# A nanobody across the helix and strands of a SnoaL-like protein

The surface this nanobody covers brings together a helix, neighboring strands and the loops around them. Part of it is greasy, lined with methionine, leucine and aromatic side chains, and part is polar, with an arginine and several acidic groups. It belongs to a SnoaL-like domain-containing protein from Pseudomonadota.

Target sequence: MALFEKLVKSLESNTADDYLELLHPEYVFVRHQSGEEVAKEAWSATVTGMFNAMAEGKLSWSDTRCLYENDDILVYHNIGTFPDGTKESIIAVHTLRDGKIIRTESGATPLNL

Starting nanobody: QVQLQESGGGLVQPGGSLRLSCAASGRTSGRDSMGWFRQAPGKGREFVASIDGLYDAIDYTDSVKGRFTISRDNAKNTMYLQMNNLKPEDTATYYCARSRESINARPESFYDHWGQGTQVTVSS

Computed backbone of the complex, before any changes:
């Protein structure tokens, strides 16, 4: 199963565990404004909140498409509907190592809906 | 140009409760991340709790889990820390902090704005 398919299935699950299993032990999330790296432990707390919000119906993902994938990189698009009621069009770039995500960089555009 | 003001500190007996407030003034965003830190005399400032701006993801340091609750009221531009079952080890100056970024973490370097602090003393 391609990593994109595993990622999509993990986001459809009831638990953060499947998603967190896709992350390399040295994983970092890159903050949008500063470029500072958020290590896996801190990011795991954010992921728990993300799954709680999805379970409560306050967060959903739509229009999820793989734009490119090989052994080194996964690029995808989706639309997020967030707890504050806003929507964003998102492009995410996942750098891969040993079949796991080691780094995520992303950009988002607010939508008028 | 954000100013943060803590309130609600004081002297309380072990087992007691306090509710801290952090009111923000100036230009803020509903997507800002927010957090609480504390500093005991002679020690470094340590992370207590945070709530992120994107998912309302909540994080607590282990020693306060189950006793402290972070929350926020966007309409009042105010963050809260409900502290229950207080212990002498919770004695510290408590600082609220705010980040321009929606995704946050425990290091204090991730926060852009800081309050002046409010003292919490737990003593019999």
């Amino acid at each position: 199963m391609a990593l994109f398919e595993k990622l999509v299935k993990s986001l459809e699950s009831n638990t953060a565990d499947d998603y967190l299993e896709l992350l390399h032990p040295e994983y970092v999330f890159v903050r949008h404004q500063s470029g500072e790296e958020v290590a896996k432990e801190a990011w795991s707390a954010t992921v728990t909140g993300m799954f709680n919000a999805m379970a409560e119906g306050k967060l959903s993902w739509s229009d999820t498409r793989c734009l490119y994938e090989n052994d080194d990189i996964l690029v995808y698009h989706n639309i997020g509907t967030f707890p504050d009621g806003t929507k964003e069009s998102i492009i995410a770039v996942h750098t891969l190592r040993d079949g796991k995500i080691i780094r995520t960089e992303s950009g988002a555009t607010p939508l008028n809906l | 140009q954000v100013q943060l003001q803590e309130s609600g500190g004081g002297l309380v007996q072990p087992g007691g409760s306090l509710r801290l407030s952090c009111a923000a003034s100036g230009r803020t965003s509903g997507r800002d991340s927010m957090g609480w830190f504390r500093q005991a005399p002679g020690k470094g400032r340590e992370f207590v709790a945070s709530i992120d701006g994107l998912y309302d993801a909540i994080d607590y340091t282990d020693s306060v889990k189950g006793r402290f609750t972070i929350s926020r009221d966007n309409a009042k531009n105010t963050m809260y820390l409900q502290m229950n079952n207080l212990k002498p080890e919770d004695t510290a100056t408590y600082y609220c902090a705010r980040s321009r970024e929606s995704i946050n973490a425990r290091p204090e370097s991730f926060y852009d704005h800081w309050g002046q602090g409010t003292q919490v003393t737990v003593s019999s």

All structures and binding outcomes here come from computation, not experiment. Residues are numbered sequentially along each chain, without an antibody numbering scheme. Both chains have an Arg31, so watch which is meant. A script chooses the mutations, and each candidate is built on the running best and compared with it.

## CDR2, CDR3 and the target's helix

The first candidate is Y55F/A105S. The binder's Tyr55, in CDR2, lies against the target's Thr46, Met50, Leu59, Trp61 and Phe82, while Ala105, in CDR3, meets the target's Val38. The pair is predicted to be damaging. No reliable binding arrangement emerges, so contacts cannot explain why removing one hydroxyl and adding another hurts.

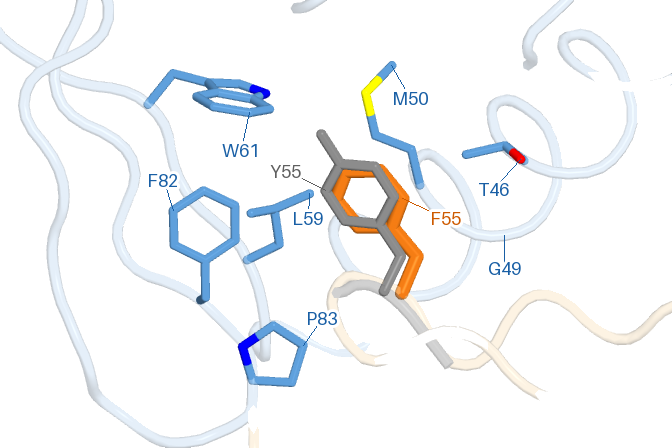
Y55F near the target's Thr46, Met50, Leu59, Trp61 and Phe82, with the old side chain in gray, the new one in orange and target residues in blue. Dashes in these pictures mark polar contacts in a single prediction; the discussion ignores those that don't recur across predictions.

I58T/A105S changes the same alanine beside the target's Val38, along with CDR2's Ile58, which has no consistent contact with the target. It underperforms badly in silico, and its placement is uncertain. Both mutations add polarity, but their effects cannot be separated.

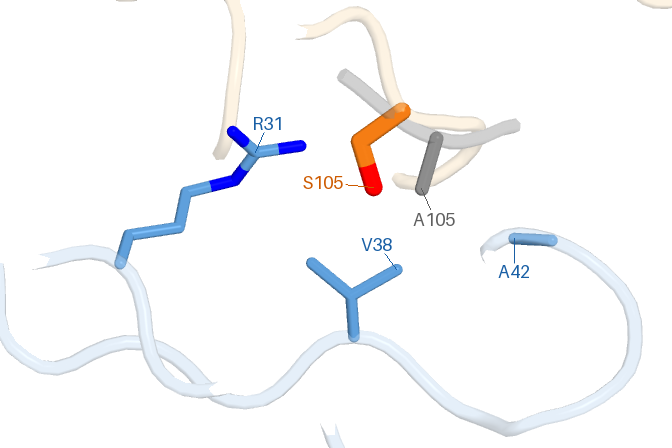
A105S with the target's Arg31, Val38 and Ala42.

Y55D/F110L replaces the tyrosine in the greasy patch and CDR3's Phe110, which rests against the target's Arg31 and Glu36 and hydrogen-bonds to that arginine through its backbone. This is computed to be strongly unfavorable, with no dependable model of the complex. Burying aspartate among nonpolar groups is probably costly, and leucine offers less surface than the ring it replaces.

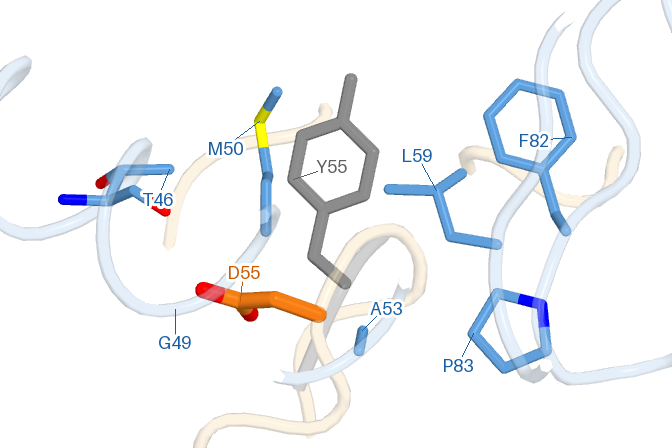
Y55D with the target's Thr46, Met50, Leu59 and Phe82.

G30S/Y55F/A105S revisits Tyr55 in its patch and Ala105 at the target's Val38, adding a mutation at Gly30, a CDR1 residue with no lasting contact. The candidate is predicted to bind more weakly. Ser30 hydrogen-bonds to the target's Asp84 and Ser105 to its Arg31, while Phe55 stays in the patch. However, the binder's Ala57 and Asp59 leave the target's helix, and its Ser99 loses a bond to the target's Arg31. Those losses may outweigh the new bonds.

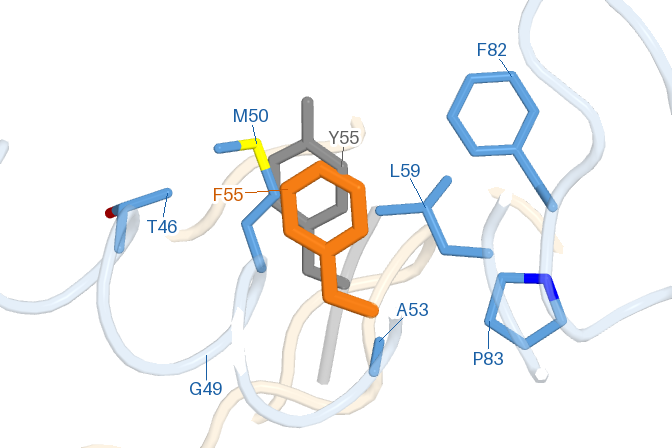
Y55F with the target's Thr46, Gly49, Met50, Leu59 and Phe82.

## Around the two arginines

R31K/I103R alters two separate sites. The binder's Arg31, in CDR1, forms salt bridges with the target's Asp84 and Glu88 and a hydrogen bond with Thr86. CDR3's Ile103 sits against the target's Phe29 and Trp43, its backbone bonded to the target's Arg31. The mutations are predicted to be severely damaging, and the binder finds no convincing position. Lysine may be unable to bridge as many partners as arginine, while Arg103 would bring positive charge close to the target's own arginine.

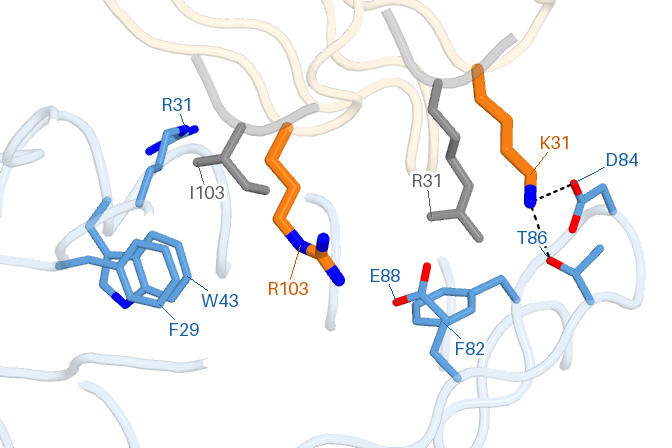
I103R and R31K with the target's Phe29, Arg31, Trp43, Asp84, Thr86 and Glu88.

Y55I/N104Y swaps the ring beside the target's Met50 and Phe82, plus CDR3's Asn104, a hydrogen-bond partner of the target's Arg31. In silico it falls far short of the running best, without a trustworthy structure. A branched isoleucine may fit the patch poorly, or tyrosine may be too bulky at 104.

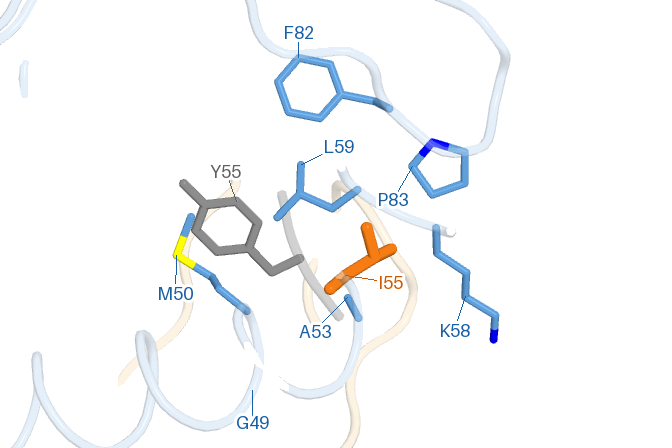
Y55I with the target's Gly49, Met50, Leu59 and Phe82.

In D59S/E101I, the binder's Asp59 starts out touching the target's Ala45. CDR3's Glu101 makes a salt bridge with the target's Arg31 and hydrogen bonds along the loop from His32 to Ser34, though it lies near the like-charged Glu36. Binding is predicted to be much weaker, and the arrangement is unresolved. Isoleucine's side chain can make none of those polar bonds, a plausible cause.

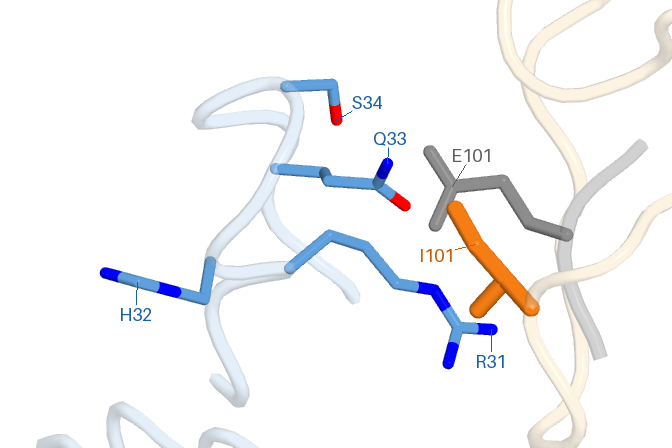
E101I with the target's Arg31, His32, Gln33 and Ser34.

D52E/N104D lengthens CDR2's Asp52, which only grazes the target's Thr46, and puts a charge on Asn104, the partner of the target's Arg31. The result is computed to be highly unfavorable. There is no reliable pose to explain it, but an acid near an arginine is evidently no guarantee, perhaps because this surface has many acids of its own.

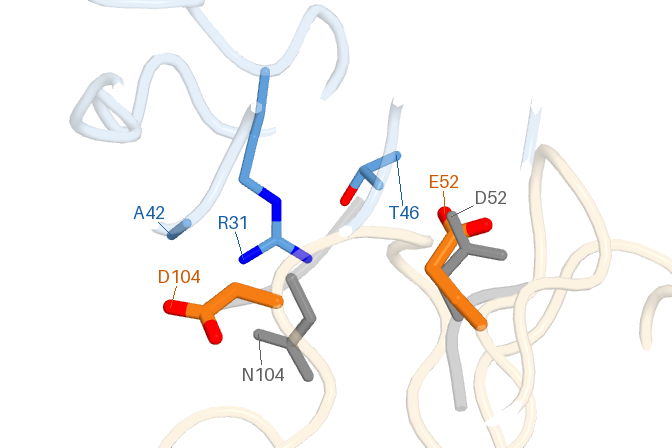
N104D and D52E with the target's Arg31, Ala42 and Thr46.

## The edges of the interface

D59H/F110Q changes the binder's aspartate at the target's Ala45 and its phenylalanine over the target's Arg31 and Glu36. It underperforms by a wide margin in silico and cannot be placed with confidence. Glutamine lacks a flat ring to lay over those long side chains, though histidine could also be responsible.

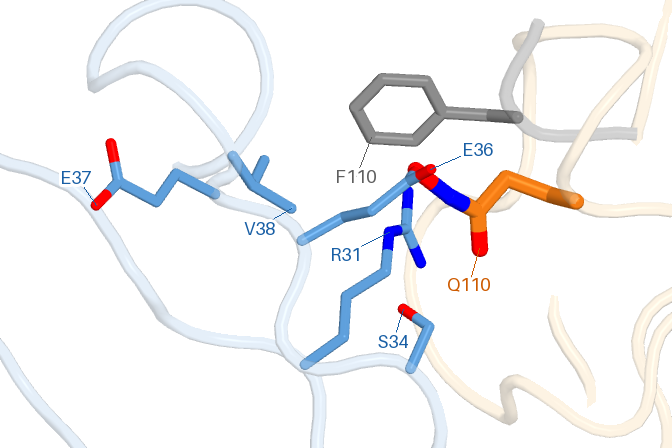
F110Q with the target's Arg31, Ser34, Glu36, Glu37 and Val38.

G30S/Y55F/I58T combines the binder's Gly30 and Ile58, neither in regular contact with the target, with Tyr55 in the greasy patch. The trio is predicted to be very damaging, and the complex is poorly defined. Both candidates carrying I58T fare badly, hinting that isoleucine supports CDR2, but it is never changed alone.

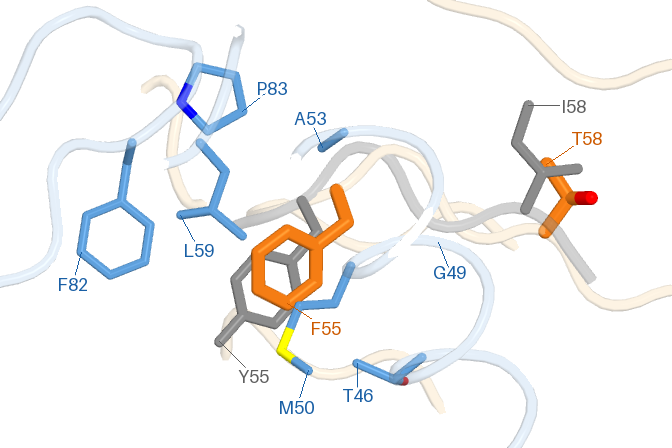
Y55F and I58T with the target's Thr46, Met50, Leu59 and Phe82.

D59Y/E101W/F110W puts large aromatics in place of Asp59 at the target's Ala45, Glu101 at its polar loop and Phe110 over its Arg31 and Glu36. Far weaker binding is predicted, with no settled docking. Crowding and the loss of glutamate's bonds are both likely costs.

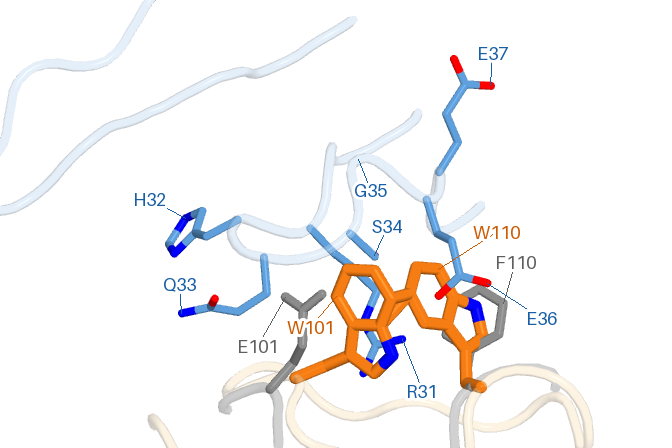
E101W and F110W, with the variant laid onto the earlier design's pose, near the target's Arg31, His32, Gln33, Ser34 and Glu36.

## CDR2 and the patch around Met50

G53L/Y55F/A105S mutates CDR2's Gly53, which makes no regular target contact, together with Tyr55 in the patch and Ala105 at the target's Val38. It outperforms the starting design in silico and becomes the running best, carrying all three mutations forward. Phe55 keeps most of tyrosine's neighbors, losing the target's Trp61 but adding Gly49 and Pro83, and Ser105 only brushes the target. The binder's Leu54 gains the target's Pro83 and Asp84.

Only G53L separates this candidate from the first, so it earns the credit in this background. Yet Leu53 has no consistent target contact either. Replacing a flexible glycine may help by shaping the loop that presents its neighbors.

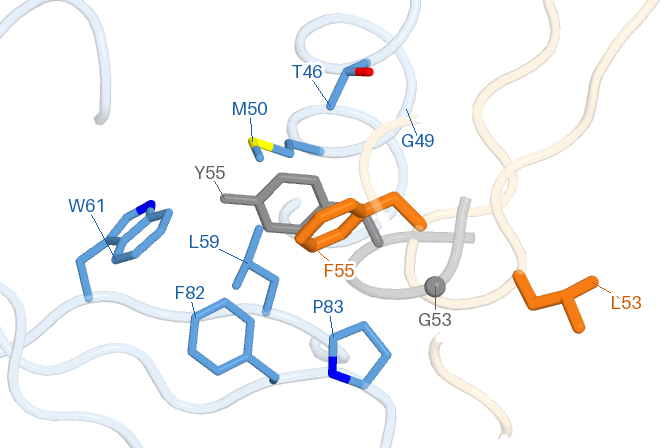
Y55F and G53L with the target's Thr46, Gly49, Met50, Leu59, Phe82 and Pro83.

F55L/A57S takes the ring out of that patch and changes the binder's Ala57, which touches the target's Thr46. The pair is computed to be unfavorable. The binder adopts a different pose, in which Leu55 reaches only the target's Thr46 and Gly49 and Ser57 has no stable partner. Losing both footholds may let the loop slip.

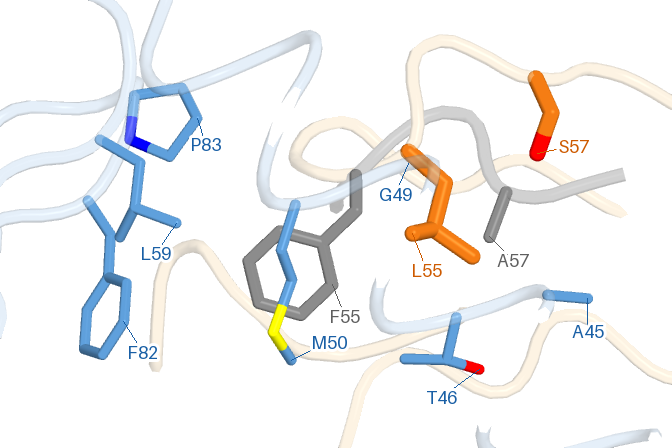
F55L and A57S with the target's Ala45, Thr46, Gly49, Met50 and Phe82.

D52A/F55L replaces the same ring, which spans the target's Thr46 to Pro83, along with Asp52, now without a regular target contact. This candidate is predicted to bind more tightly and is the new running best. Leu55 touches just the target's Met50 and Pro83, and Ala52 stays clear, so the contacts offer little explanation. Removing a negative charge near an acidic surface may help, but neither mutation is tested alone.

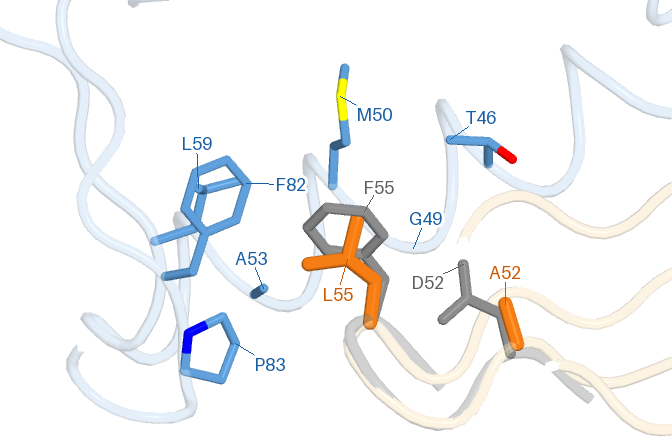
F55L and D52A with the target's Thr46, Met50, Leu59, Phe82 and Pro83.

## CDR3 along the target's strands

L55F/I103T changes Leu55, at the target's Met50 and Pro83, and Ile103, now against its Phe29, Arg31, Val38 and Trp43. The combination is predicted to be advantageous, and both mutations join the running best. Phe55 regains the target's Thr46, Leu59 and Phe82. Thr103 keeps the target's Phe29 and Trp43, adds Thr46, and bonds to its Arg31 through both side chain and backbone. The binder's Glu101 also gains bonds to the target's loop backbone. Threonine seems suited to a spot that is part greasy and part polar, though the restored ring may share the credit.

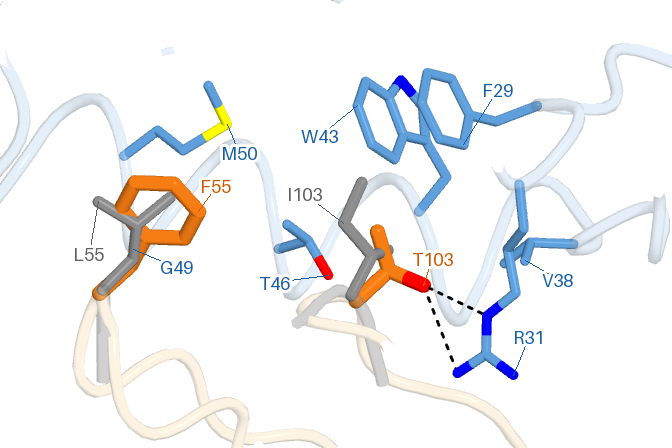
L55F and I103T with the target's Phe29, Arg31, Trp43, Thr46 and Met50.

S99R/F110I alters CDR3's Ser99, which skims the target's Arg31, and Phe110, now spread over the target's Arg31, Glu36, Glu37 and Val38. It underperforms heavily in silico. Both new side chains merely graze the target's Glu36. The binder's Glu101 gains a salt bridge to the target's Arg31 but loses its bonds to the backbone of Gln33 and Ser34. That bridge apparently cannot make up for the lost packing and loop contacts.

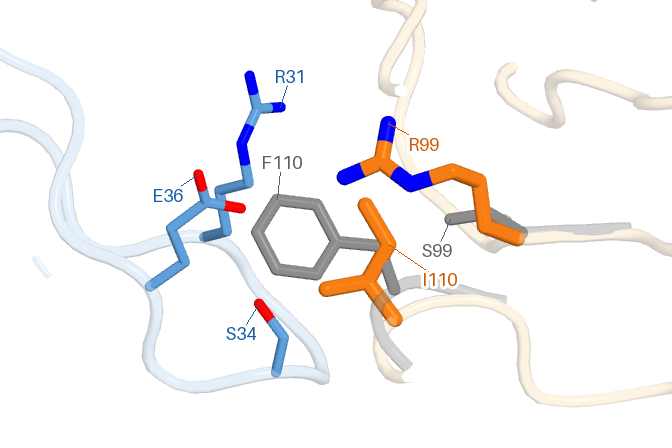
F110I and S99R, with the old binder laid onto the new pose, near the target's Arg31, Ser34 and Glu36.

R31H/T103P/F110R replaces the binder's Arg31 at the target's Asp84 and Glu88, Thr103 at its Phe29, Arg31 and Trp43, and Phe110 along its strands. The set is computed to be deeply unfavorable, and no credible pose results. Histidine is short and usually neutral, proline lacks a hydroxyl and can distort a loop, and Arg110 may repel the target's arginine. Any could contribute.

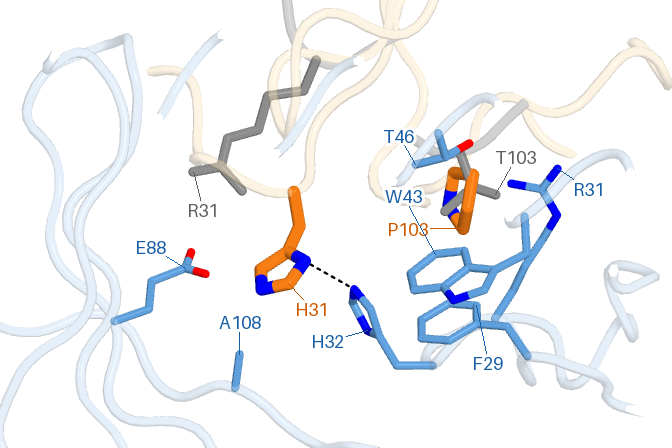
T103P and R31H with the target's Phe29, Arg31, Trp43, Thr46 and Glu88.

## What this surface asks of a binder

The best design overall differs from the start by D52A/G53L/Y55F/I103T/A105S. It is predicted to bind much more tightly, with a confidently modelled interface.

Final nanobody: QVQLQESGGGLVQPGGSLRLSCAASGRTSGRDSMGWFRQAPGKGREFVASIALLFDAIDYTDSVKGRFTISRDNAKNTMYLQMNNLKPEDTATYYCARSRESTNSRPESFYDHWGQGTQVTVSS

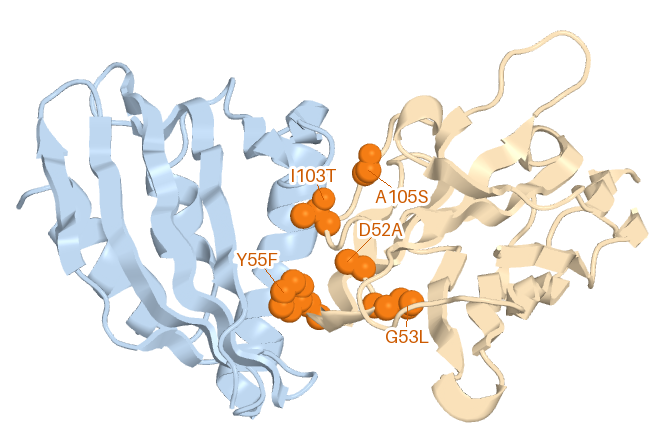
The whole final complex, with the target in pale blue, the binder in pale orange and side chains that differ from the start as orange spheres.

The predictions favor a hydrophobic side chain at binder position 55, facing the target's Met50, Leu59 and Phe82. Phenylalanine serves in the best design, while leucine works in one setting and not another. Behind it, they favor leucine over glycine at 53, and alanine at 52 is compatible, although neither grips the target.

Around the target's Arg31, the favored set is glutamate at 101 to bond with the nearby loop, a small, partly polar threonine at 103, and phenylalanine at 110. The binder's Arg31 holds the target's Asp84 and Glu88. In the final model, the binder's Asn104 bonds to the target's Thr46 and its Arg106 pairs with Glu41, while its Ala57 and Asp59 rest on the helix.

The predictions discourage charge at 55, arginine or proline at 103, and replacing the binder's Arg31, Ile58, Asp59, Glu101, Asn104 or Phe110. Those mutations always come with others, so each individual warning is an inference. Overall, the predictions favor keeping the polar anchors and broad aromatic contacts while adjusting the loop residues around them.